# Antibody Fv variants against an actinomycete carrier domain

## The covered surface

The binder covered a surface of short helices and connecting loops on a carrier domain-containing protein from Actinomycetes. This surface mixed small polar side chains, exposed backbone and nonpolar patches with charges of both signs. All structures and effects on binding described here were computed by structure prediction, and none was measured.

Target sequence: MTELDDTASVVLNTLSEVLGKPIGELRAREALATHGWDSLSSLEALSRLESRLAVTLDLRAYHAAHTVTALIDLVAAAATSNAGAGRRG

Starting Fv: VH: QVQLVQSGAEVKKPGSSVKVSCKASGGSFSNYIYSWVRQAPGQGLEYLGEVNLKKDLINYNKKFKGRVTITADKSTSTAYMELSSLRSEDTAVYYCARFDYPDDEDEYNYIYWGQGTMVTVSS VL: DVVMTQSPLSLPVTLGQPASISCRSSQSLVDNKGKSYLNWFQQRPGQSPRRLIYKASIRDSGVPDRFSGSGSGTDFTLKISRVEAEDVGVYYCMQTFFLPLTFGQGTKLEIK

Folding the sequences together gives this model.
Amino acid sequence: MTELDDTASVVLNTLSEVLGKPIGELRAREALATHGWDSLSSLEALSRLESRLAVTLDLRAYHAAHTVTALIDLVAAAATSNAGAGRRG
Amino acid sequence: QVQLVQSGAEVKKPGSSVKVSCKASGGSFSNYIYSWVRQAPGQGLEYLGEVNLKKDLINYNKKFKGRVTITADKSTSTAYMELSSLRSEDTAVYYCARFDYPDDEDEYNYIYWGQGTMVTVSS
Amino acid sequence: DVVMTQSPLSLPVTLGQPASISCRSSQSLVDNKGKSYLNWFQQRPGQSPRRLIYKASIRDSGVPDRFSGSGSGTDFTLKISRVEAEDVGVYYCMQTFFLPLTFGQGTKLEIK
């Protein structure tokens, strides 16, 4: 299995921290809105994700992502295109 | 009601691979997470990774990156874990477990463990 | 990774006396509803682990009421009010808030 799986862990753990929700709830309910996703939590998550993965996310795509899986896919795509950021681990 | 039955003990040489099976019975297979945990003799428990069959996601502990492959066969309700490039320190009992978060009804984990599979790596 | 630290690692106890095991996590395991995602497992000699407690304090089905869990956030305790011979084994805490799932080192409970 590949870096996509490592990225999924980083995204899930970041959402868990920001939303105060265990990963099981995030997996059970894909819609971010059901977890209290709002402008403040989305900005906090964005900041942590960009820092942890050394990427810059497309803000338009980020704000269009309404599910946990959509965020994972967006971040995974950014991590693979930003190969100069390196792989950690 | 749920039972996880694992394949039998294996003796392997360093550098080879082992594939352990975990057959689920007595319940649904496809909507759960199946985790793999190992325990070296006299040591504690260590998470290897998991397959989420509901979301089609696989997650590996990065400590084992590149050596662990987790798969599942929904038609036989069986999860698999393969560990490659075996070393003597991989000697352990390997457990499968359903470490699910609850479905939408009860908010809690049900955790079912397989009986364990002893894998011995020796020359 | 979330580090789970148990103490003590070895716990000799006289039959009928209480036992207490501590578990500390390197990150908070409490959700926004105040529930902590900390499990306690018992592993009797030669057996698979068995869950005793989930969400820090809820006894699993069939677990005797002499077992109780407490704590929230980062500090957790498993108590056995009166140790019986069948309680011999290794006890592990495990967190399910973050990936990867992580365990404490284990506490070996023995009758002295």
């Amino acid at each position: 299995m590949t870096e996509l799986d490592d990225t999924a862990s980083v995204v899930l753990n970041t959402l868990s921290e920001v939303l105060g929700k265990p990963i099981g709830e995030l997996r059970a309910r894909e819609a971010l809105a059901t977890h209290g996703w709002d402008s403040l939590s989305s900005l906090e998550a964005l900041s942590r994700l960009e820092s942890r993965l050394a990427v810059t996310l497309d803000l338009r795509a980020y704000h269009a992502a309404h599910t946990v899986t959509a965020l994972i896919d967006l971040v995974a795509a950014a991590a693979t295109s930003n190969a100069g950021a390196g792989r950690r681990g | 009601q749920v039972q996880l039955v694992q394949s039998g003990a294996e003796v392997k040489k360093p550098g080879s691979s082992v594939k352990v099976s975990c057959k689920a019975s007595g319940g649904s297979f496809s909507n759960y997470i199946y985790s793999w945990v190992r325990q070296a003799p006299g040591q504690g428990l260590e998470y290897l990774g998991e397959v989420n069959l509901k979301k089609d996601l696989i997650n590996y502990n990065k400590k084992f990156k590149g050596r662990v492959t987790i798969t599942a066969d929904k038609s036989t309700s069986t999860a698999y874990m393969e560990l490659s490039s075996l070393r003597s320190e991989d000697t352990a009992v390997y457990y499968c477990a359903r470490f699910d978060y609850p479905d939408d009804e009860d908010e809690y984990n049900y955790i079912y463990w397989g009986q364990g599979t002893m894998v011995t790596v020796s020359s | 990774d979330v580090v789970m630290t148990q103490s003590p690692l070895s716990l000799p106890v006289t039959l009928g006396q209480p036992a207490s095991i501590s578990c500390r996590s390197s990150q908070s395991l409490v959700d926004n509803k105040g529930k902590s995602y900390l499990n306690w497992f018992q592993q009797r000699p030669g057996q698979s682990p068995r869950r005793l407690i989930y969400k820090a304090s809820i006894r699993d089905s069939g677990v005797p009421d002499r077992f109780s869990g407490s704590g929230s956030g980062t500090d957790f305790t498993l108590k056995i009010s009166r140790v019986e011979a069948e309680d011999v084994g290794v006890y592990y805490c495990m967190q399910t808030f973050f990936l990867p799932l992580t365990f404490g080192q284990g506490t070996k409970l023995e009758i002295k």

Residues were numbered sequentially along each chain, without an antibody numbering scheme, and binder residues carry the prefix VH or VL. In the starting model, VH I33 lay against target R27, VH E50 formed a salt bridge with that arginine, and VH K55 paired with target E30. VL F97, F98 and L99 spread over the target between S9 and I23. Each design was built from, and compared with, the incumbent, meaning the best design up to that point.

## The heavy-chain loops

VH D103->E, in CDR-H3, ranked about level with the starting design and was not kept. The aspartate had made no lasting contact, and the glutamate, longer by a methylene group, only grazed target A28 and R29. The extra reach apparently added little in this background.

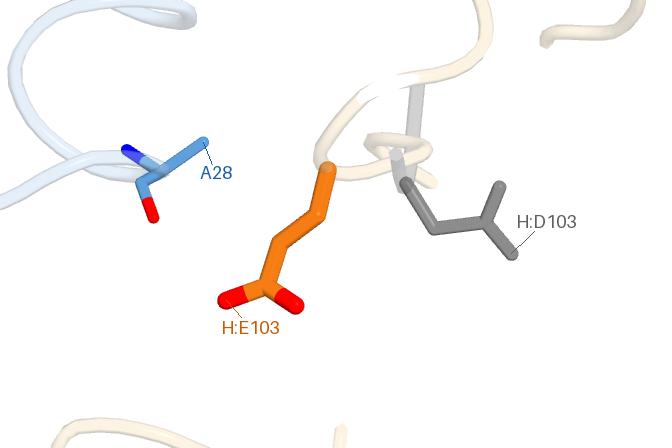
VH D103->E is shown near target A28, with the old side chain in gray, the new one in orange and the target in blue. In every panel, a dashed line is a polar contact in that particular model; the text follows the consensus of the predictions, so the two can differ.

VH L57->I, in CDR-H2, ranked higher and became the incumbent. The leucine had had no consistent partner, whereas the isoleucine rested against target I72. Moving the branch closer to the backbone may have suited that nonpolar patch. Other contacts shifted as well: VH N59 gained a hydrogen bond to target R27, VL K33 approached the like-charged target R29, and VL F97 drew away from target S16.

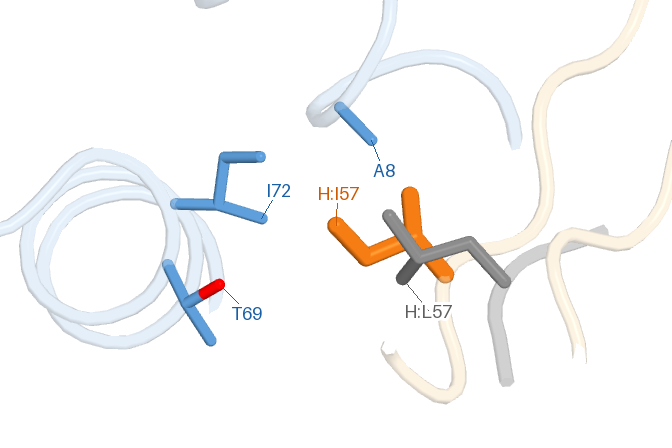
VH L57->I is shown with target A8, T69 and I72.

## CDR-L3 and CDR-H2

VL F97->S was far inferior by the score and was discarded. The phenylalanine had covered target K21 and P22 while its backbone hydrogen-bonded to that of target I23. With serine, no reliable arrangement of the complex emerged. A small polar side chain probably could not replace the broad surface that the ring offered to the proline and the lysine's hydrocarbon stem.

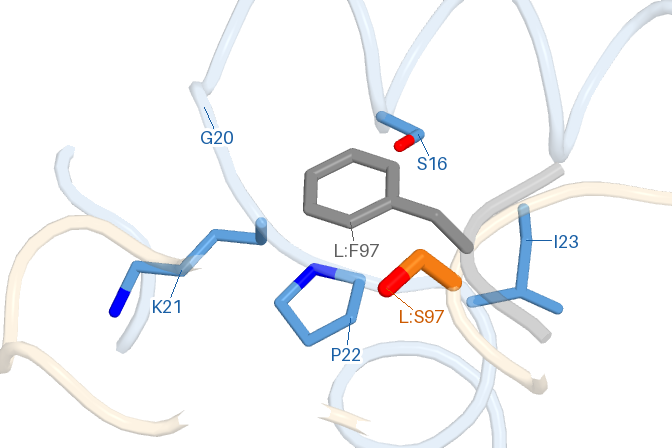
VL F97->S appears beside target S16 and G20 through I23.

A design combining VH D106->K, VL D31->I and VL F97->W came out far behind, leaving the incumbent in place. Beforehand, VH D106 had lacked a regular contact, VL D31 had sat near the like-charged target E25, and VL F97 had covered target K21 and P22. The mutant could not be placed on the target with confidence. Tryptophan may have been too bulky for the site, but its effect could not be separated from those of the other mutations.

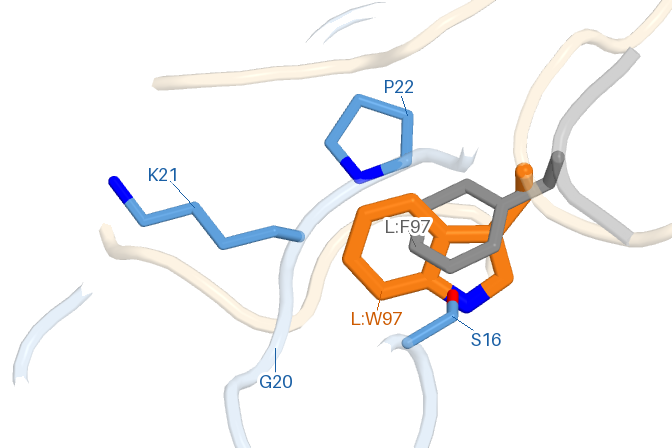
VL F97->W is drawn with target S16, G20, K21 and P22.

VH I57->V was predicted to be very harmful and was not adopted. It shortened the side chain that had reached target I72, and the position of the Fv became uncertain. The contacts did not explain so large a drop, since the earlier leucine had supported a defined complex without that interaction.

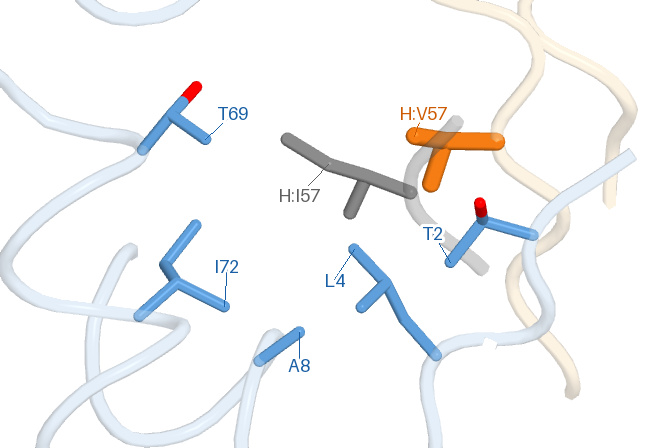
VH I57->V is shown among target T2, L4, A8, T69 and I72.

Together, VH I33->A, VH I57->L and VL F98->Y ranked lower, and none was retained. The alanine gave up the packing against target R27, the leucine met target T2 in place of I72, and the tyrosine kept the phenylalanine's contacts with target N13, S16 and E17. VH I58 formed backbone hydrogen bonds with target T2 and L4, and VH Y60 met target E3. Meanwhile, VH K55 lost its salt bridge to target E30 and VH N59 its hydrogen bond to target R27. Heavy-chain contacts thus moved toward the target's N-terminus, apparently a poor exchange, though no single mutation could be blamed.

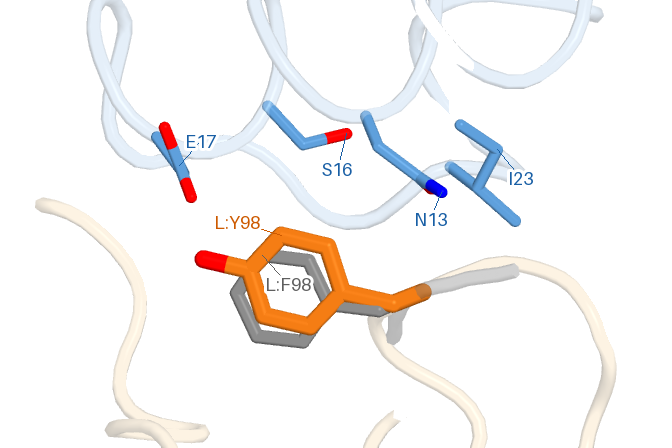
VL F98->Y is drawn against target N13, S16, E17 and I23.

## CDR-L1

VL D31->S ranked far higher and was carried forward. The aspartate had placed a negative charge near target E25, whereas the neutral serine lightly brushed target G20 and P22. Relief of charge repulsion was the likeliest explanation, perhaps aided by new packing of VL N32 against target K21. Isoleucine had also removed this charge, but alongside mutations that could have masked any benefit. The gain came even though VH I57 lost its contact with target I72 in this model.

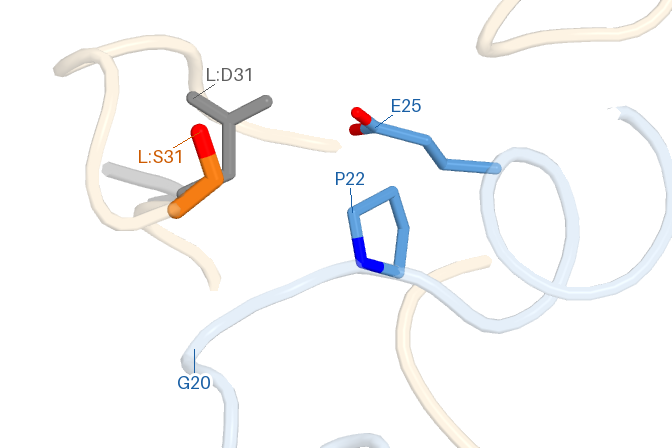
VL D31->S is shown with target G20, P22 and E25.

## CDR-H3 and the surrounding loops

The combination of VH N52->D, VH L53->P and VH D103->E was superior by the score, and all three mutations entered the incumbent. VH position 52 lost a marginal contact with target R27, and VH position 53 had no firm contact before or after. VH E103, unlike the aspartate, lay against target R29 and made a backbone hydrogen bond to it. Elsewhere, VH K55 regained a hydrogen bond to the backbone of target R27, VL L99 reached target L12, and VH E105 came near the like-charged target E25. Because VH D103->E alone had been neutral earlier, any benefit from it probably depended on the changed background.

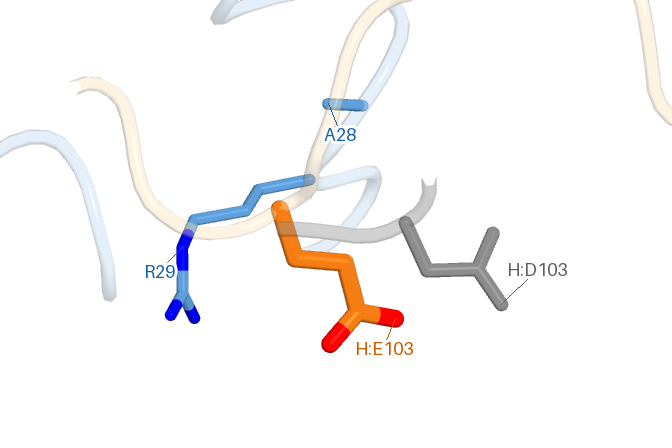
VH D103->E appears next to target A28 and R29.

VH I58->V, VH D100->N and VH E103->D together left the ranking essentially unchanged, so the incumbent stood. At VH position 58, glancing contacts with target D5 and A8 became equally slight ones with D6 and A8. Neither residue at VH position 100 engaged the target. VH D103 gave up the interactions with target R29 and only skimmed A28, suggesting that the R29 contact was dispensable here.

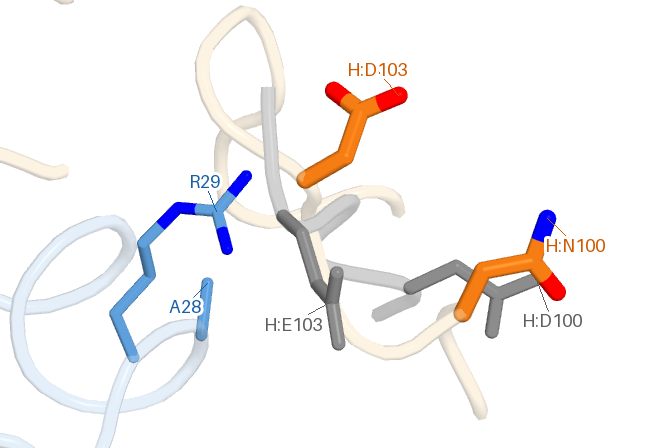
VH E103->D and VH D100->N are shown with target A28 and R29.

A design carrying VH E103->D, VL K33->Q and VL F97->Q ranked worse and was set aside. The contact with target R29 disappeared again, while VL position 33 had no stable partner in either form. VL Q97 preserved the packing against target P22 and the backbone bond with I23, but replaced the packing against target K21 with hydrogen bonds to its backbone and to S16. VL F98 lost contact with target N13, and VH E105 moved away from target E25. The added hydrogen bonds may not have repaid the loss of the ring, since polar groups must shed water to form them, although this mutation was not tested alone.

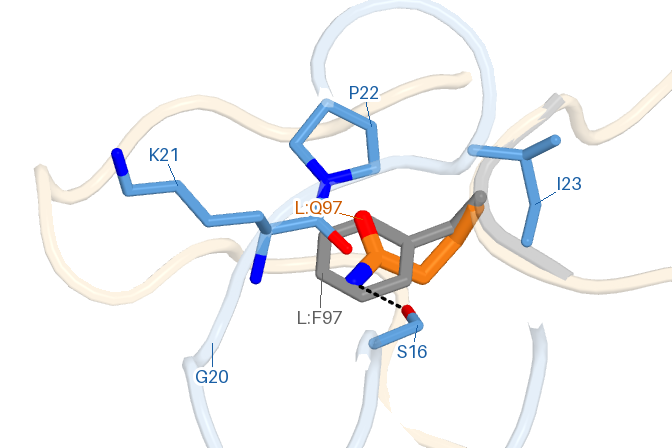
VL F97->Q is drawn beside target S16 and G20 through I23.

## Side chains facing the target helices

VL F98->Y on its own was predicted to be harmless, but offered no gain and was not kept. Both rings lay across target N13, S16 and E17, and this polar helix face seemed to accommodate the hydroxyl group. The result hinted that the heavy-chain mutations had caused the earlier decline in the design containing this tyrosine, though the background had since changed.

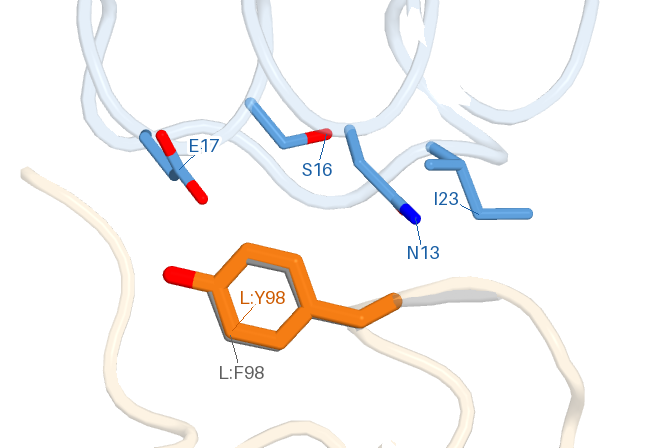
VL F98->Y is shown with target N13, S16, E17 and I23.

VH N59->S came out about even with the incumbent and did not replace it. The asparagine had hydrogen-bonded to target S9 and R27, and the shorter serine held only the bond to R27. Nearby, VH Y60 exchanged packing against target D5 for a backbone hydrogen bond to D6. A small polar residue able to reach the arginine appeared sufficient.

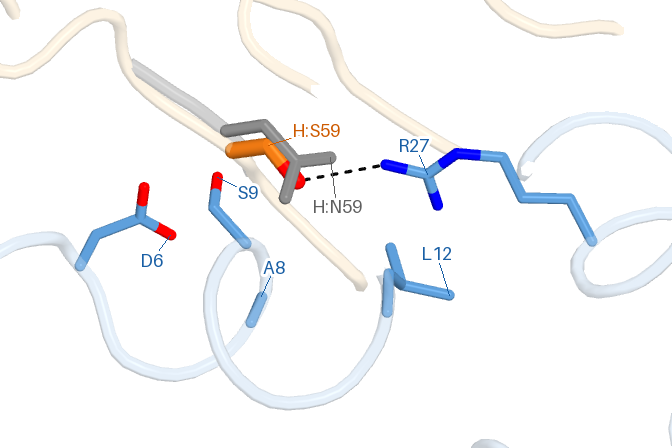
VH N59->S appears among target D6, A8, S9, L12 and R27.

The charge reversal VH E105->R ranked neither better nor worse, and the glutamate stayed. The mutation removed a negative charge near target E25, but the arginine formed no salt bridge and merely grazed target A28. VH D106 then approached target E25, and VH E103 lost its backbone bond to target R29. The acidic loop may simply have replaced one repulsion with another.

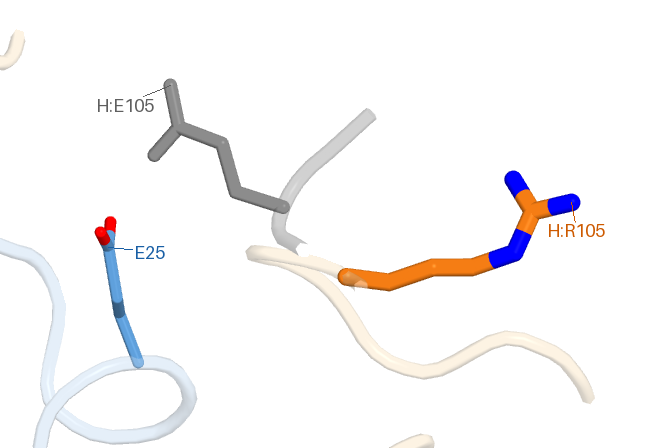
VH E105->R is drawn with target E25.

VL T96->I made no appreciable difference to the ranking and was not carried forward. Threonine and isoleucine both lay at the fringe of target P22 and I23, so the added hydrocarbon found no substantial packing. VH Y60 gained a backbone hydrogen bond to target D6, without evident benefit.

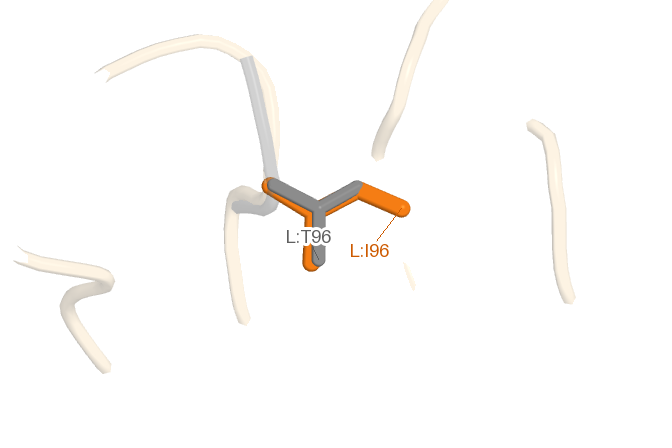
VL T96->I is shown with no target residue near enough to be drawn.

With VL T96->V, the design was comparable by the score, and the incumbent remained. Valine, similar to threonine in shape, kept the same faint contacts with target P22 and I23, while VH Y60 lost its packing against target D5. The threonine hydroxyl therefore seemed unimportant to the modelled interface.

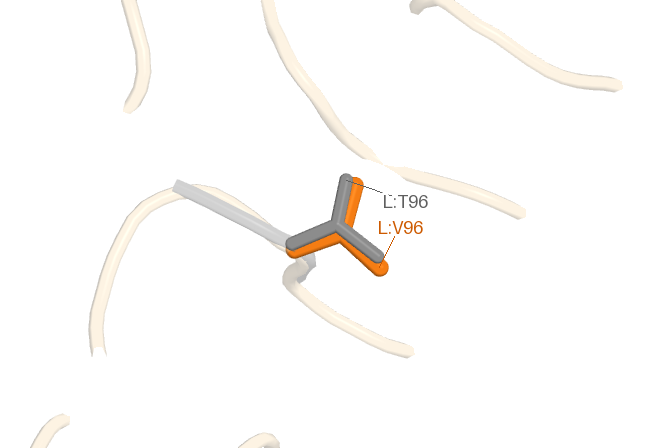
VL T96->V is shown alone, as no target residue lay within drawing range.

VH I33->W, VH K55->H and VL L99->D were jointly predicted to be harmful and were rejected. The tryptophan still lay against target R27, but the histidine lost the lysine's salt bridge and packing with target E30, along with its bond to the R27 backbone. VL D99 retained contacts with target S9, N13 and I23, lost L12, and added hydrogen bonding to S9 and a salt bridge to R27. VH N59 lost its own bonds to target S9 and R27. The aspartate may thus have taken over partners that were already satisfied, though the individual costs could not be resolved.

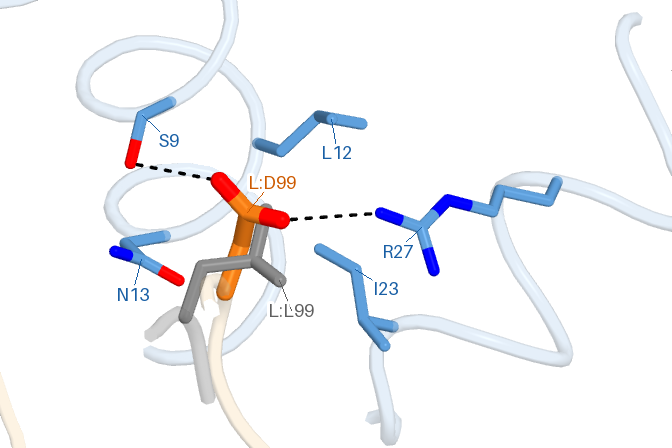
VL L99->D is shown among target S9, L12, N13, I23 and R27.

## The interface as a whole

The best design overall carried VH N52->D, L53->P, L57->I and D103->E together with VL D31->S. It ranked far higher than the start and had a confidently predicted interface, in which VH I57 again lay against target I72.

Final Fv: VH: QVQLVQSGAEVKKPGSSVKVSCKASGGSFSNYIYSWVRQAPGQGLEYLGEVDPKKDIINYNKKFKGRVTITADKSTSTAYMELSSLRSEDTAVYYCARFDYPEDEDEYNYIYWGQGTMVTVSS VL: DVVMTQSPLSLPVTLGQPASISCRSSQSLVSNKGKSYLNWFQQRPGQSPRRLIYKASIRDSGVPDRFSGSGSGTDFTLKISRVEAEDVGVYYCMQTFFLPLTFGQGTKLEIK

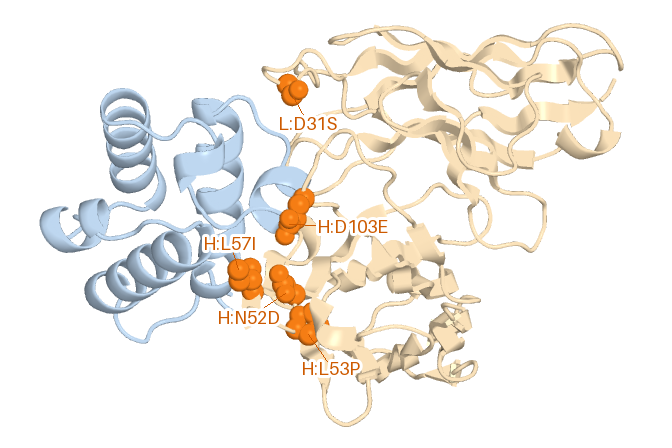
The whole final complex is shown with the target in pale blue, the binder in pale orange and the side chains that differ from the start as orange spheres.

On the light chain, the predictions favored phenylalanine at VL 97 over target K21 and P22. Serine there was very harmful, and designs containing tryptophan or glutamine also fell behind. Either phenylalanine or tyrosine suited VL 98, and leucine at VL 99 supplied packing against target S9, L12 and I23. The clearest gain came from a small neutral residue at VL 31, in place of an acid near target E25.

On the heavy chain, the favored arrangement surrounded target R27 with nonpolar packing from VH I33 and Y101, a negative charge from VH E50, and a hydrogen bond from asparagine or serine at VH 59. Lysine at VH 55 complemented target E30, and isoleucine was preferred to leucine and especially valine at VH 57. VL 96 and VH 105 tolerated the substitutions tried. The predictions weighed against shrinking VL 97 or VH 57, against an acid at VL 31 and, less certainly, against mutations that cost the existing bonds to target R27 and E30.